# Shaping a nanobody against a Glutamicibacter protein

The starting design is a 120-residue nanobody that sits against a largely helical site on an unannotated protein from Glutamicibacter halophytocola. The target sequence may be just one domain of that protein.

Target: MVLGHAFDIPGITVDTHFGRLSRRFEWTKSMDPVKVELEVGELIPQKEWTNLSQRMIWHGRRICHSRKPACGACPLAKICPSVGIGEMDKERAKLLVKTDKDFR

Starting nanobody: QVQLQESGGGLVQPGGSLRLSCAASGLFSFFSIMSWYRQAPGKERELVATTFIIPGNVQYADSVKGRFTISRDNAKNTVSLQMNSLKPEDTAVYYCNLEEFYGLGAENYWGQGTQVTVSS

This is the structural model for those sequences.
């Protein structure tokens, strides 16, 4: 049993988007969310964890999709070791980018 | 507002070394890249090196590979550029850049620049 609720203790929120992106950026190789949290947490100052989690999750929802990520529209393409696993054409990639409306 | 302050520039002989530093202050997301650019007289500003959150996510211009090393100190909010084996063609004003991402868009922040001169 977790004493208190899970989000009172500092931690990285690792959902499927965060996990996927962490692996695509090669921050970790793990598929286990607990292990991902620990490994990425060792690389990043704790004060940044909440903001990083939010930005990673939304980046994964909007641009770096599980199927056919929009790499041609990705602002991180130049430092991403996984660039090219998805759509590289800039115009076609823009059509794959999702906004808040796409999730209603 | 994010402010960037470069330091470490100066005059050095060919083959020498310099270490540039850039301190970032203000509120910004760690979901950002930090880069060094340079601009020589009469030339366009060019990317020298860029880094994401961790050391494995880096890119260098071909002209500096093996001689320059970018590093990001997340605890101090600084990015550094270790420049070894300096050549006269490395003479330029060096600028620190932070690019913070919002969907497809980004906000760019620039320092005022620091002069590096490689001359005998």
């Amino acid at each position: 049993m977790v004493l208190g609720h899970a989000f009172d203790i500092p931690g990285i929120t690792v959902d499927t988007h965060f996990g996927r992106l962490s692996r695509r950026f090669e921050w970790t190789k793990s598929m286990d969310p607990v292990k991902v949290e620990l490994e990425v947490g060792e690389l990043i100052p704790q004060k940044e964890w909440t903001n990083l989690s939010q930005r990673m999750i939304w980046h994964g929802r909007r641009i770096c999709h599980s199927r056919k990520p929009a790499c041609g529209a990705c602002p991180l393409a130049k430092i991403c070791p996984s660039v090219g696993i998805g759509e590289m054409d800039k115009e076609r990639a823009k059509l794959l980018v999702k906004t808040d409306k796409d999730f209603r | 507002q994010v402010q960037l302050q470069e330091s470490g520039g100066g005059l050095v002989q060919p083959g020498g070394s310099l270490r540039l530093s850039c301190a970032a202050s203000g509120l910004f997301s760690f979901f950002s890249i930090m880069s060094w650019y340079r601009q020589a007289p009469g030339k366009e500003r060019e990317l020298v090196a860029t880094t994401f959150i961790i050391p494995g996510n880096v890119q260098y211009a071909d002209s500096v590979k093996g001689r320059f090393t970018i590093s990001r100190d997340n605890a101090k909010n600084t990015v550094s550029l270790q420049m070894n084996s300096l050549k006269p063609e490395d003479t330029a004003v060096y600028y620190c850049n932070l690019e913070e991402f919002y969907g497809l868009g980004a906000e760019n922040y620039w320092g005022q620049g620091t002069q590096v001169t490689v001359s005998s």

All structures and binding outcomes here are computed predictions, not measurements. Residues are numbered sequentially along each chain, without an antibody numbering scheme.

In CDR1, the nanobody's F31 lies against target R55, M56, H59 and L76. In CDR2, its F52, I53 and I54 cover a hydrophobic patch around target W27, while CDR3 reaches target P75, I63 and V97. Each variant is made from the template, the best design so far, and compared with it. All mutations are in the nanobody.

## Variant 1: S29T/F52Y

S29 in CDR1 hydrogen-bonds to target N51, and F52 in CDR2 rests against target F25, W27, L76 and I79. The variant ranks far worse and is dropped.

T29 only grazes target E48, and Y52 keeps just target I79. A hydroxyl may be hard to accommodate in this hydrophobic patch, although the lost hydrogen bond at position 29 could also contribute.

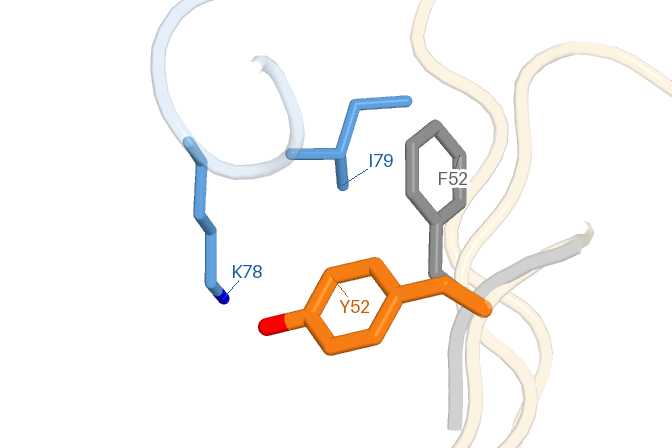
F52Y near target K78 and I79, with the old binder superimposed on the new pose, the old side chain gray, the new one orange and target residues blue. In every panel, a dashed line is a polar contact in that particular model; the description keeps to bonds found in a majority of the models.

## Variant 2: F30V/F52L

F30 in CDR1 covers target I44, P45 and E48, while F52 occupies the hydrophobic patch. Together these mutations are predicted to be harmful, so the template stays.

V30 touches target E48 and L52, and the leucine at nanobody position 52 reaches only target I79. Both side chains shrink, and their effects cannot be separated here.

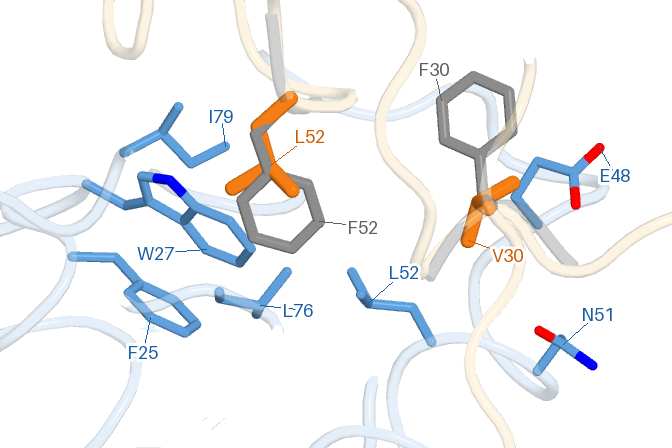
F52L and F30V with target F25, W27, E48, N51, L52, L76 and I79.

## Variant 3: F52L

Here only F52, the ring touching target F25, W27, L76 and I79, is replaced. The result is expected to be a much weaker binder and is discarded.

Leucine again holds only target I79, and a new salt bridge from nanobody E99 to target K78 does not compensate. Hydrophobicity alone seems insufficient: the patch probably needs the reach and flat face of phenylalanine. The milder loss in variant 2 hints that F30V softened the damage.

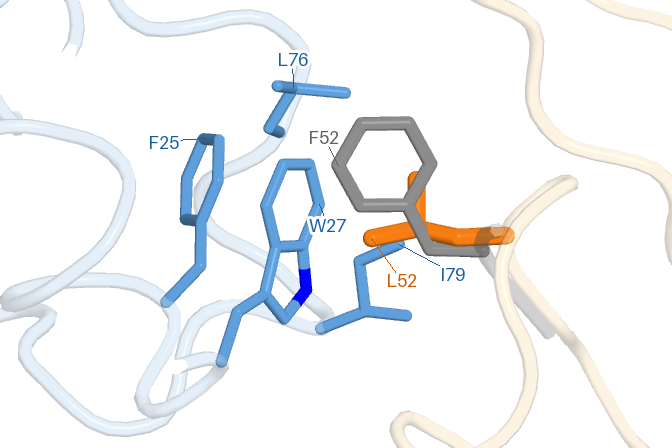
F52L with target F25, W27, L76 and I79.

## Variant 4: S29E/F30V/F101V/N108E

S29 bonds to target N51, and F30 covers target I44, P45 and E48. In CDR3, F101 lies against target P75 and L76 with its backbone bonded to target R55, while N108 has no steady contact. This variant ranks better and becomes the template.

E29 keeps the hydrogen bond and adds a salt bridge to target R55. V30 retains target E48, V101 retains target P75 and L76, and E108 makes no steady contact. Nanobody I33 also settles against target L76, K78 and I79. The charge pair is a plausible source of the gain, but no mutation is isolated.

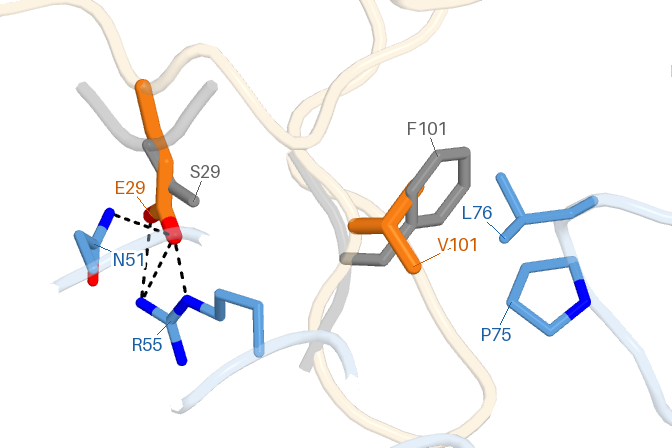
F101V and S29E with target N51, R55, P75 and L76.

## Variant 5: G56P

G56 in CDR2 has no steady contact with the target. Proline here is predicted to be harmful, and the template is unchanged.

P56 meets target W27, but the pose shifts, and nanobody F31, I33 and F52 lose target H59, L76 and F25, respectively. Following P55, a second proline may constrain this loop unfavorably.

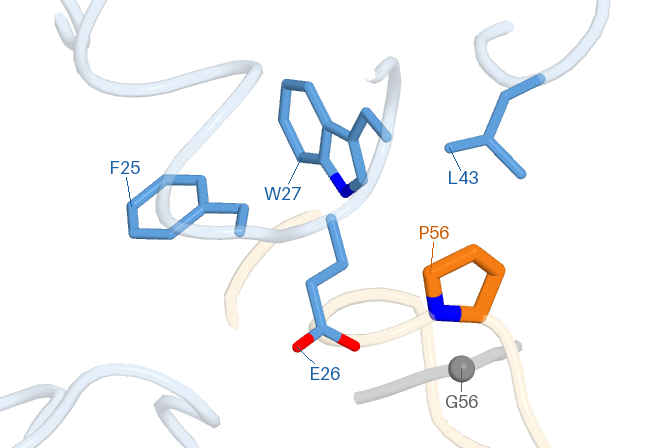
G56P with target F25, E26, W27 and L43.

## Variant 6: T51L/F52W/E99Y/G103I

In CDR2, T51 brushes target I79 and F52 spans the hydrophobic patch. In CDR3, E99 forms a salt bridge with target K78, and G103 skims target R62, I63 and P75. The combination ranks far worse and is set aside.

The pose shifts, with W52 touching only target I79. Y99 trades the salt bridge for packing and a hydrogen bond to the backbone of target P75, while L51 and I103 engage little. Tryptophan may be too large for the patch, though the other mutations could share the blame.

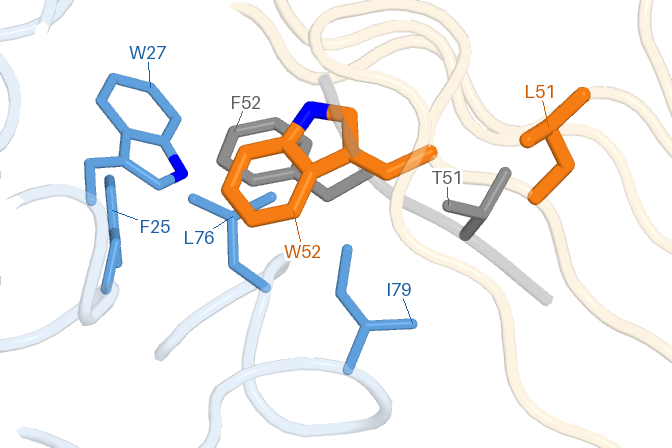
F52W and T51L with target F25, W27, L76 and I79.

## Variant 7: I54R

I54 in CDR2 nestles against target W27, L43 and I44. The arginine variant is expected to be a weaker binder and is not kept.

R54 forms a salt bridge with target E48 but leaves W27 and L43, and nanobody F52 loses target F25 and W27. An ion pair here apparently cannot repay the lost hydrophobic packing.

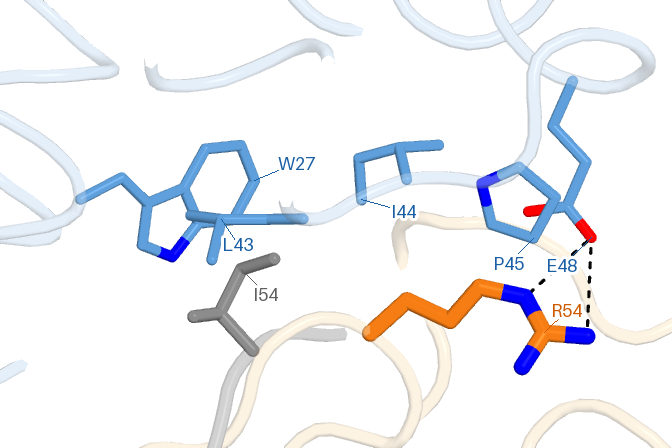
I54R with target W27, L43, I44, P45 and E48.

## Variant 8: P55A

P55 in CDR2 makes no steady target contact. With alanine in its place, the design ranks better and becomes the template.

A55 contacts target W27, while nanobody I53 lets go of target W27 and I44. Farther away, nanobody S35 and Y37 gain hydrogen bonds to target K78, and F31 reaches target F25. Removing the proline ring probably lets the loop relax and the nanobody seat differently.

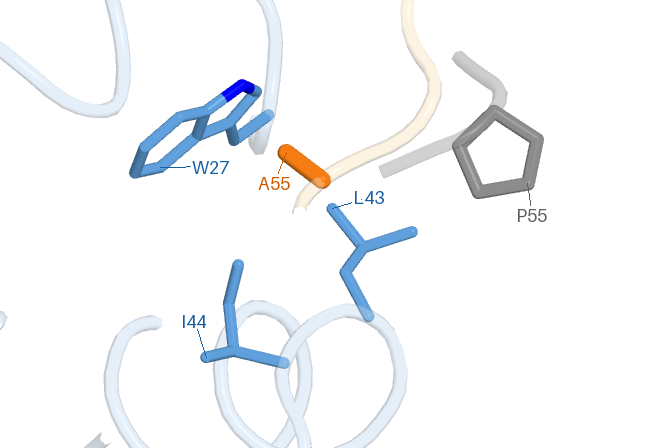
P55A near target W27, L43 and I44, with the old binder superimposed on the new pose.

## Variant 9: F28I/Y102H

F28 in CDR1 has no steady contact, and Y102 in CDR3 only grazes target R55. The pair is predicted to be harmful and is dropped.

The replacements engage no more than the originals. Nanobody F31 loses target F25 and V30 gains target N51, but these small changes do not clearly explain the result.

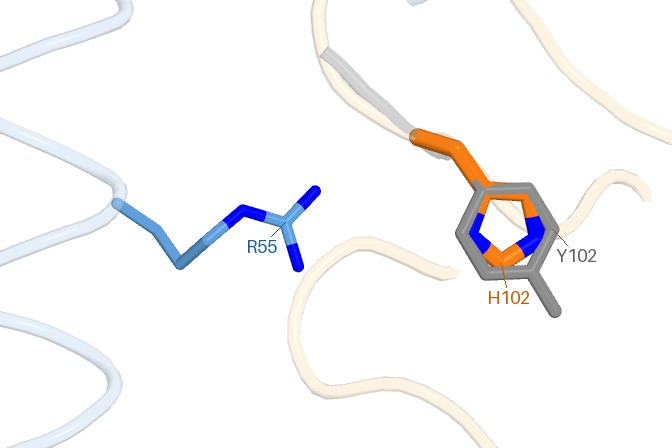
Y102H beside target R55.

## Variant 10: V30F/T51W/I54W/L104V

V30 touches target E48, L52 and R55, T51 brushes target I79, and I54 rests on target I44. L104 in CDR3 lies against target R62, I63 and V97. A much weaker binder is expected, so the template stands.

W54 moves to target N51, L52 and R55, while F30 keeps only target R55. W51 has no steady contact, and V104 loses target R62. Nanobody E29 loses its salt bridge, and N97 its hydrogen bond to target K78. The added bulk may crowd the helix carrying target R55.

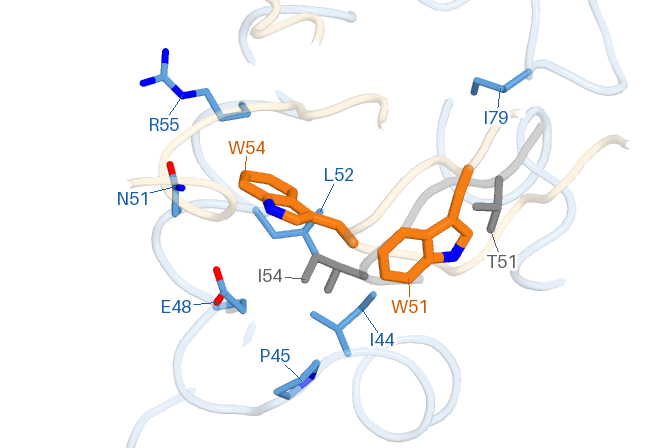
I54W and T51W with target I44, P45, E48, N51, L52, R55 and I79.

## Variant 11: I33V/F52H/V101L/G103A

I33 touches target L76 and I79, and F52 spans the hydrophobic patch. V101 meets target P75 and L76 and bonds through its backbone to target R55, while G103 skims target R62, I63 and P75. This set ranks far worse and is discarded.

The model cannot place the nanobody reliably, so no new contacts can be read. Changing three residues around target L76 at once, one to a polar histidine, may undermine the center of the interface.

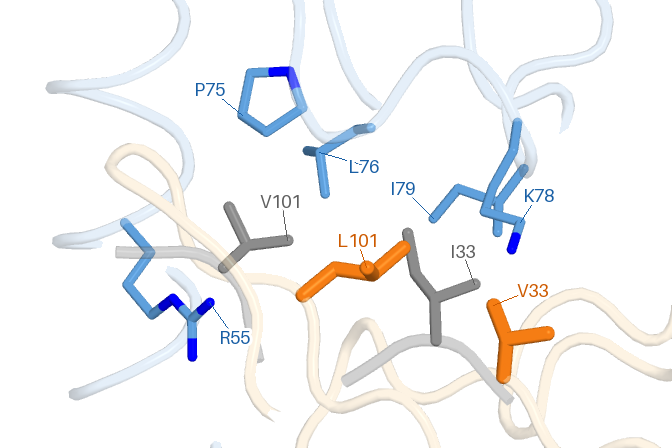
V101L and I33V with target R55, P75, L76, K78 and I79.

## Variant 12: I54W/V101E

I54 rests on target I44, and V101 on target P75 and L76. These mutations are predicted to be very harmful and are not carried forward.

W54 now lies against target P45 and E48. E101 gains a salt bridge to target R55 but gives up L76, and nanobody F52 loses target F25. Either bulk at position 54 or charge beside a hydrophobic surface could be responsible.

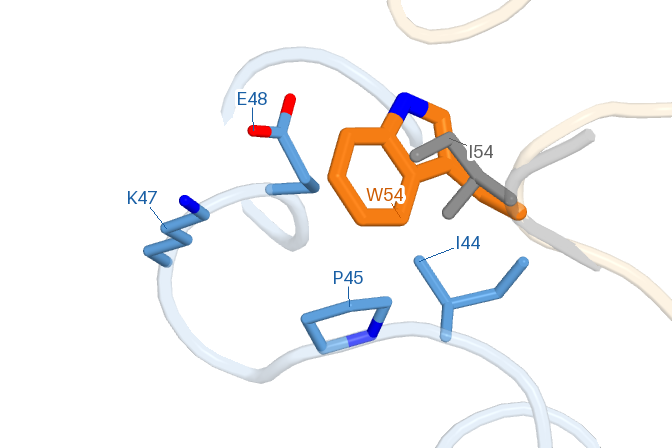
I54W with target I44, P45, K47 and E48.

## Variant 13: T50V

T50 in CDR2 sits against target I79. Valine is predicted to be harmless but no improvement, so the template keeps threonine.

V50 holds target I79 and adds K78. The two side chains have similar shapes, which suggests that the hydroxyl contributes little.

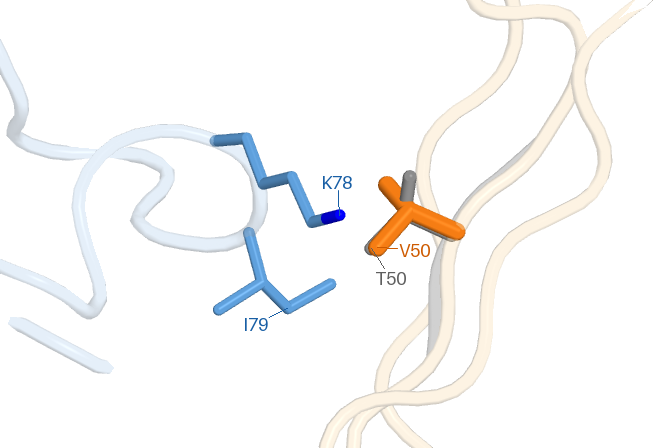
T50V with target K78 and I79.

## Variant 14: G56P/G105H

G56 has no steady contact, and G105 in CDR3 just brushes target P75. The variant is expected to be a stronger binder and becomes the template.

P56 meets target L43, while H105 makes no steady contact. Nanobody I54 gains target E48 and N57 regains target I79, although F52 loses target W27 and F31 loses target F25 and H59. Unlike in variant 5, the proline follows alanine, which may let it stiffen the loop in a useful shape. G105H could also contribute.

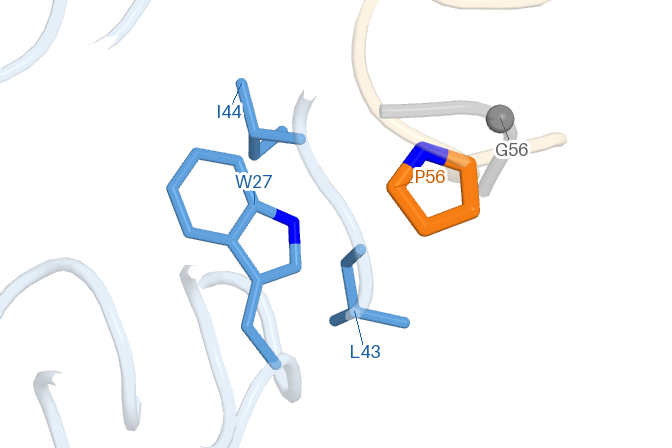
G56P with target W27, L43 and I44.

## Variant 15: F52Y/P56D/V101L/Y102W

F52 contacts target F25, L76 and I79, P56 target L43, and V101 target R55, P75 and L76. Y102 grazes target R55. The design ranks far worse and is dropped.

No reliable binding arrangement emerges. Adding a hydroxyl and a charge at hydrophobic contacts is a possible cause, but the mutations cannot be judged separately.

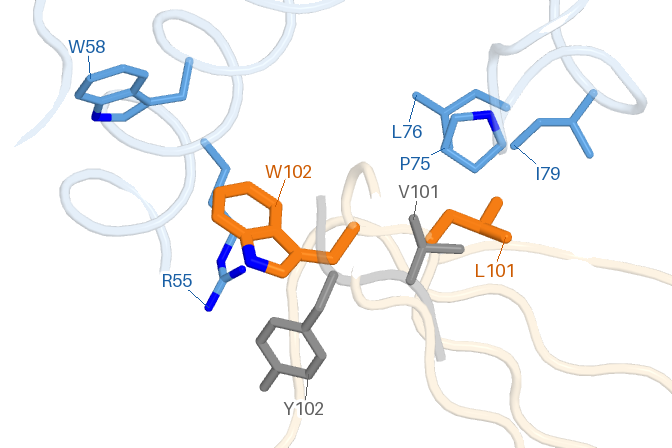
V101L and Y102W with target R55, W58, P75, L76 and I79.

## Variant 16: T50Q/T51L/N57F/Y102Q

T50 rests on target I79, T51 brushes it, and Y102 grazes target R55. N57 in CDR2 also touches target I79 and hydrogen-bonds to target W27 and the backbone of F25. The combination is predicted to be very harmful, leaving the template in place.

F57 lies against target F25, E26 and W27 but cannot make asparagine's hydrogen bonds. Q50 keeps target I79, while L51 and Q102 have no steady contact. Nanobody S35 and N97 also lose their bonds to target K78. The loss of these polar anchors probably outweighs the new packing.

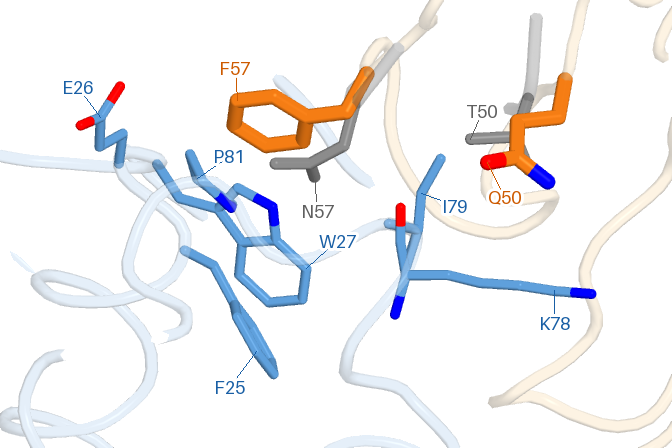
N57F and T50Q with target F25, E26, W27, K78, I79 and P81.

## Variant 17: E99L/G103V

E99 pairs with target K78, and G103 skims target W58, I63 and P75. The variant ranks about level with the template and is not adopted.

L99 gives up the salt bridge, while V103 meets target R55 and bonds through its backbone to target R62. Nanobody L104 loses target I63 and V97. The gains and losses may simply cancel.

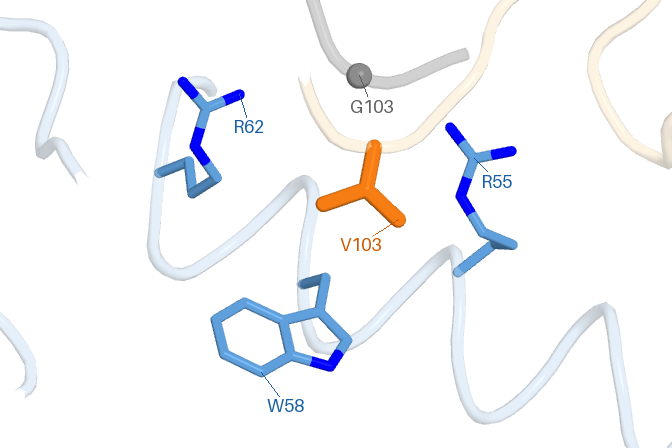
G103V with target R55, W58 and R62.

## Variant 18: V58F

V58 in CDR2 makes only glancing contact with target I79. The ranking is essentially unchanged, and valine stays.

F58 is equally peripheral, so the larger ring apparently finds nothing more to cover.

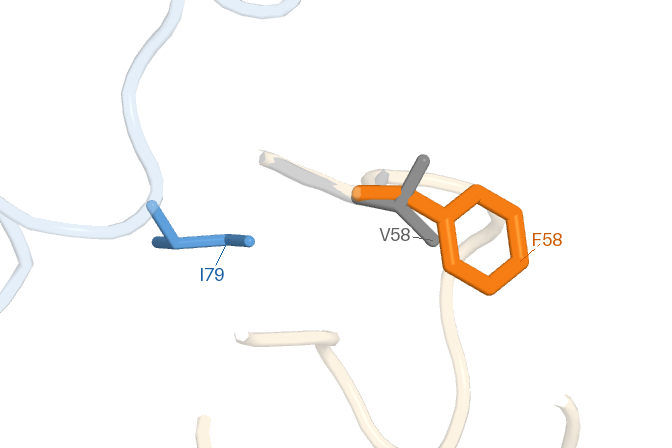
V58F beside target I79.

## The final design

Variant 14 is the best overall, carrying S29E/F30V/P55A/G56P/F101V/G105H/N108E. It ranks far better than the starting design, and its interface is predicted with confidence.

Final nanobody: QVQLQESGGGLVQPGGSLRLSCAASGLFEVFSIMSWYRQAPGKERELVATTFIIAPNVQYADSVKGRFTISRDNAKNTVSLQMNSLKPEDTAVYYCNLEEVYGLHAEEYWGQGTQVTVSS

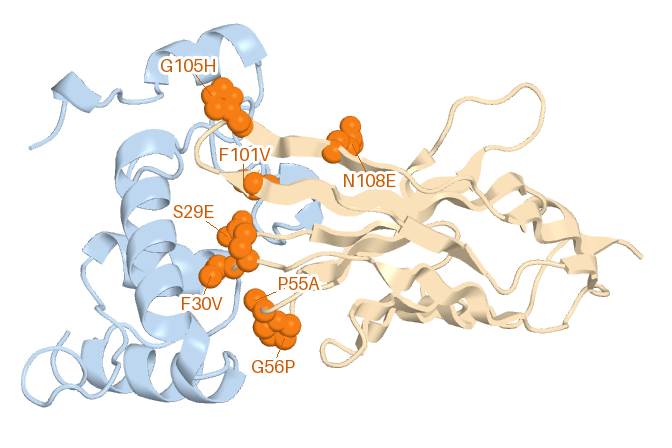
The final complex, with the target pale blue, the nanobody pale orange and the side chains that differ from the start as orange spheres.

## What the predictions favor

The predictions favor a hydrophobic center over target F25, L76 and I79, with phenylalanine at nanobody position 52. Every variant replacing it ranks worse, although only leucine is tried alone. Nanobody F31, I33 and V101 surround target L76, and L104 extends the packing to target I63 and V97.

Polar partners frame this center in the best model. Nanobody E29 pairs with target R55, and N57 bonds to target W27 and the F25 backbone. Nanobody S35, Y37, N97 and E99 engage target K78, though the E99 salt bridge can be lost without net cost when G103V accompanies the change.

In CDR2, the predictions favor isoleucine at 54 and alanine at 55, followed by proline in the design that also carries H105. Positions 50 and 58 tolerate the hydrophobic replacements tried. The changes to avoid are consecutive prolines at 55 and 56, arginine at 54, and new salt bridges that sacrifice hydrophobic packing. Larger residues at 51 and tryptophan at 54 also look unfavorable, though they appear only alongside other mutations.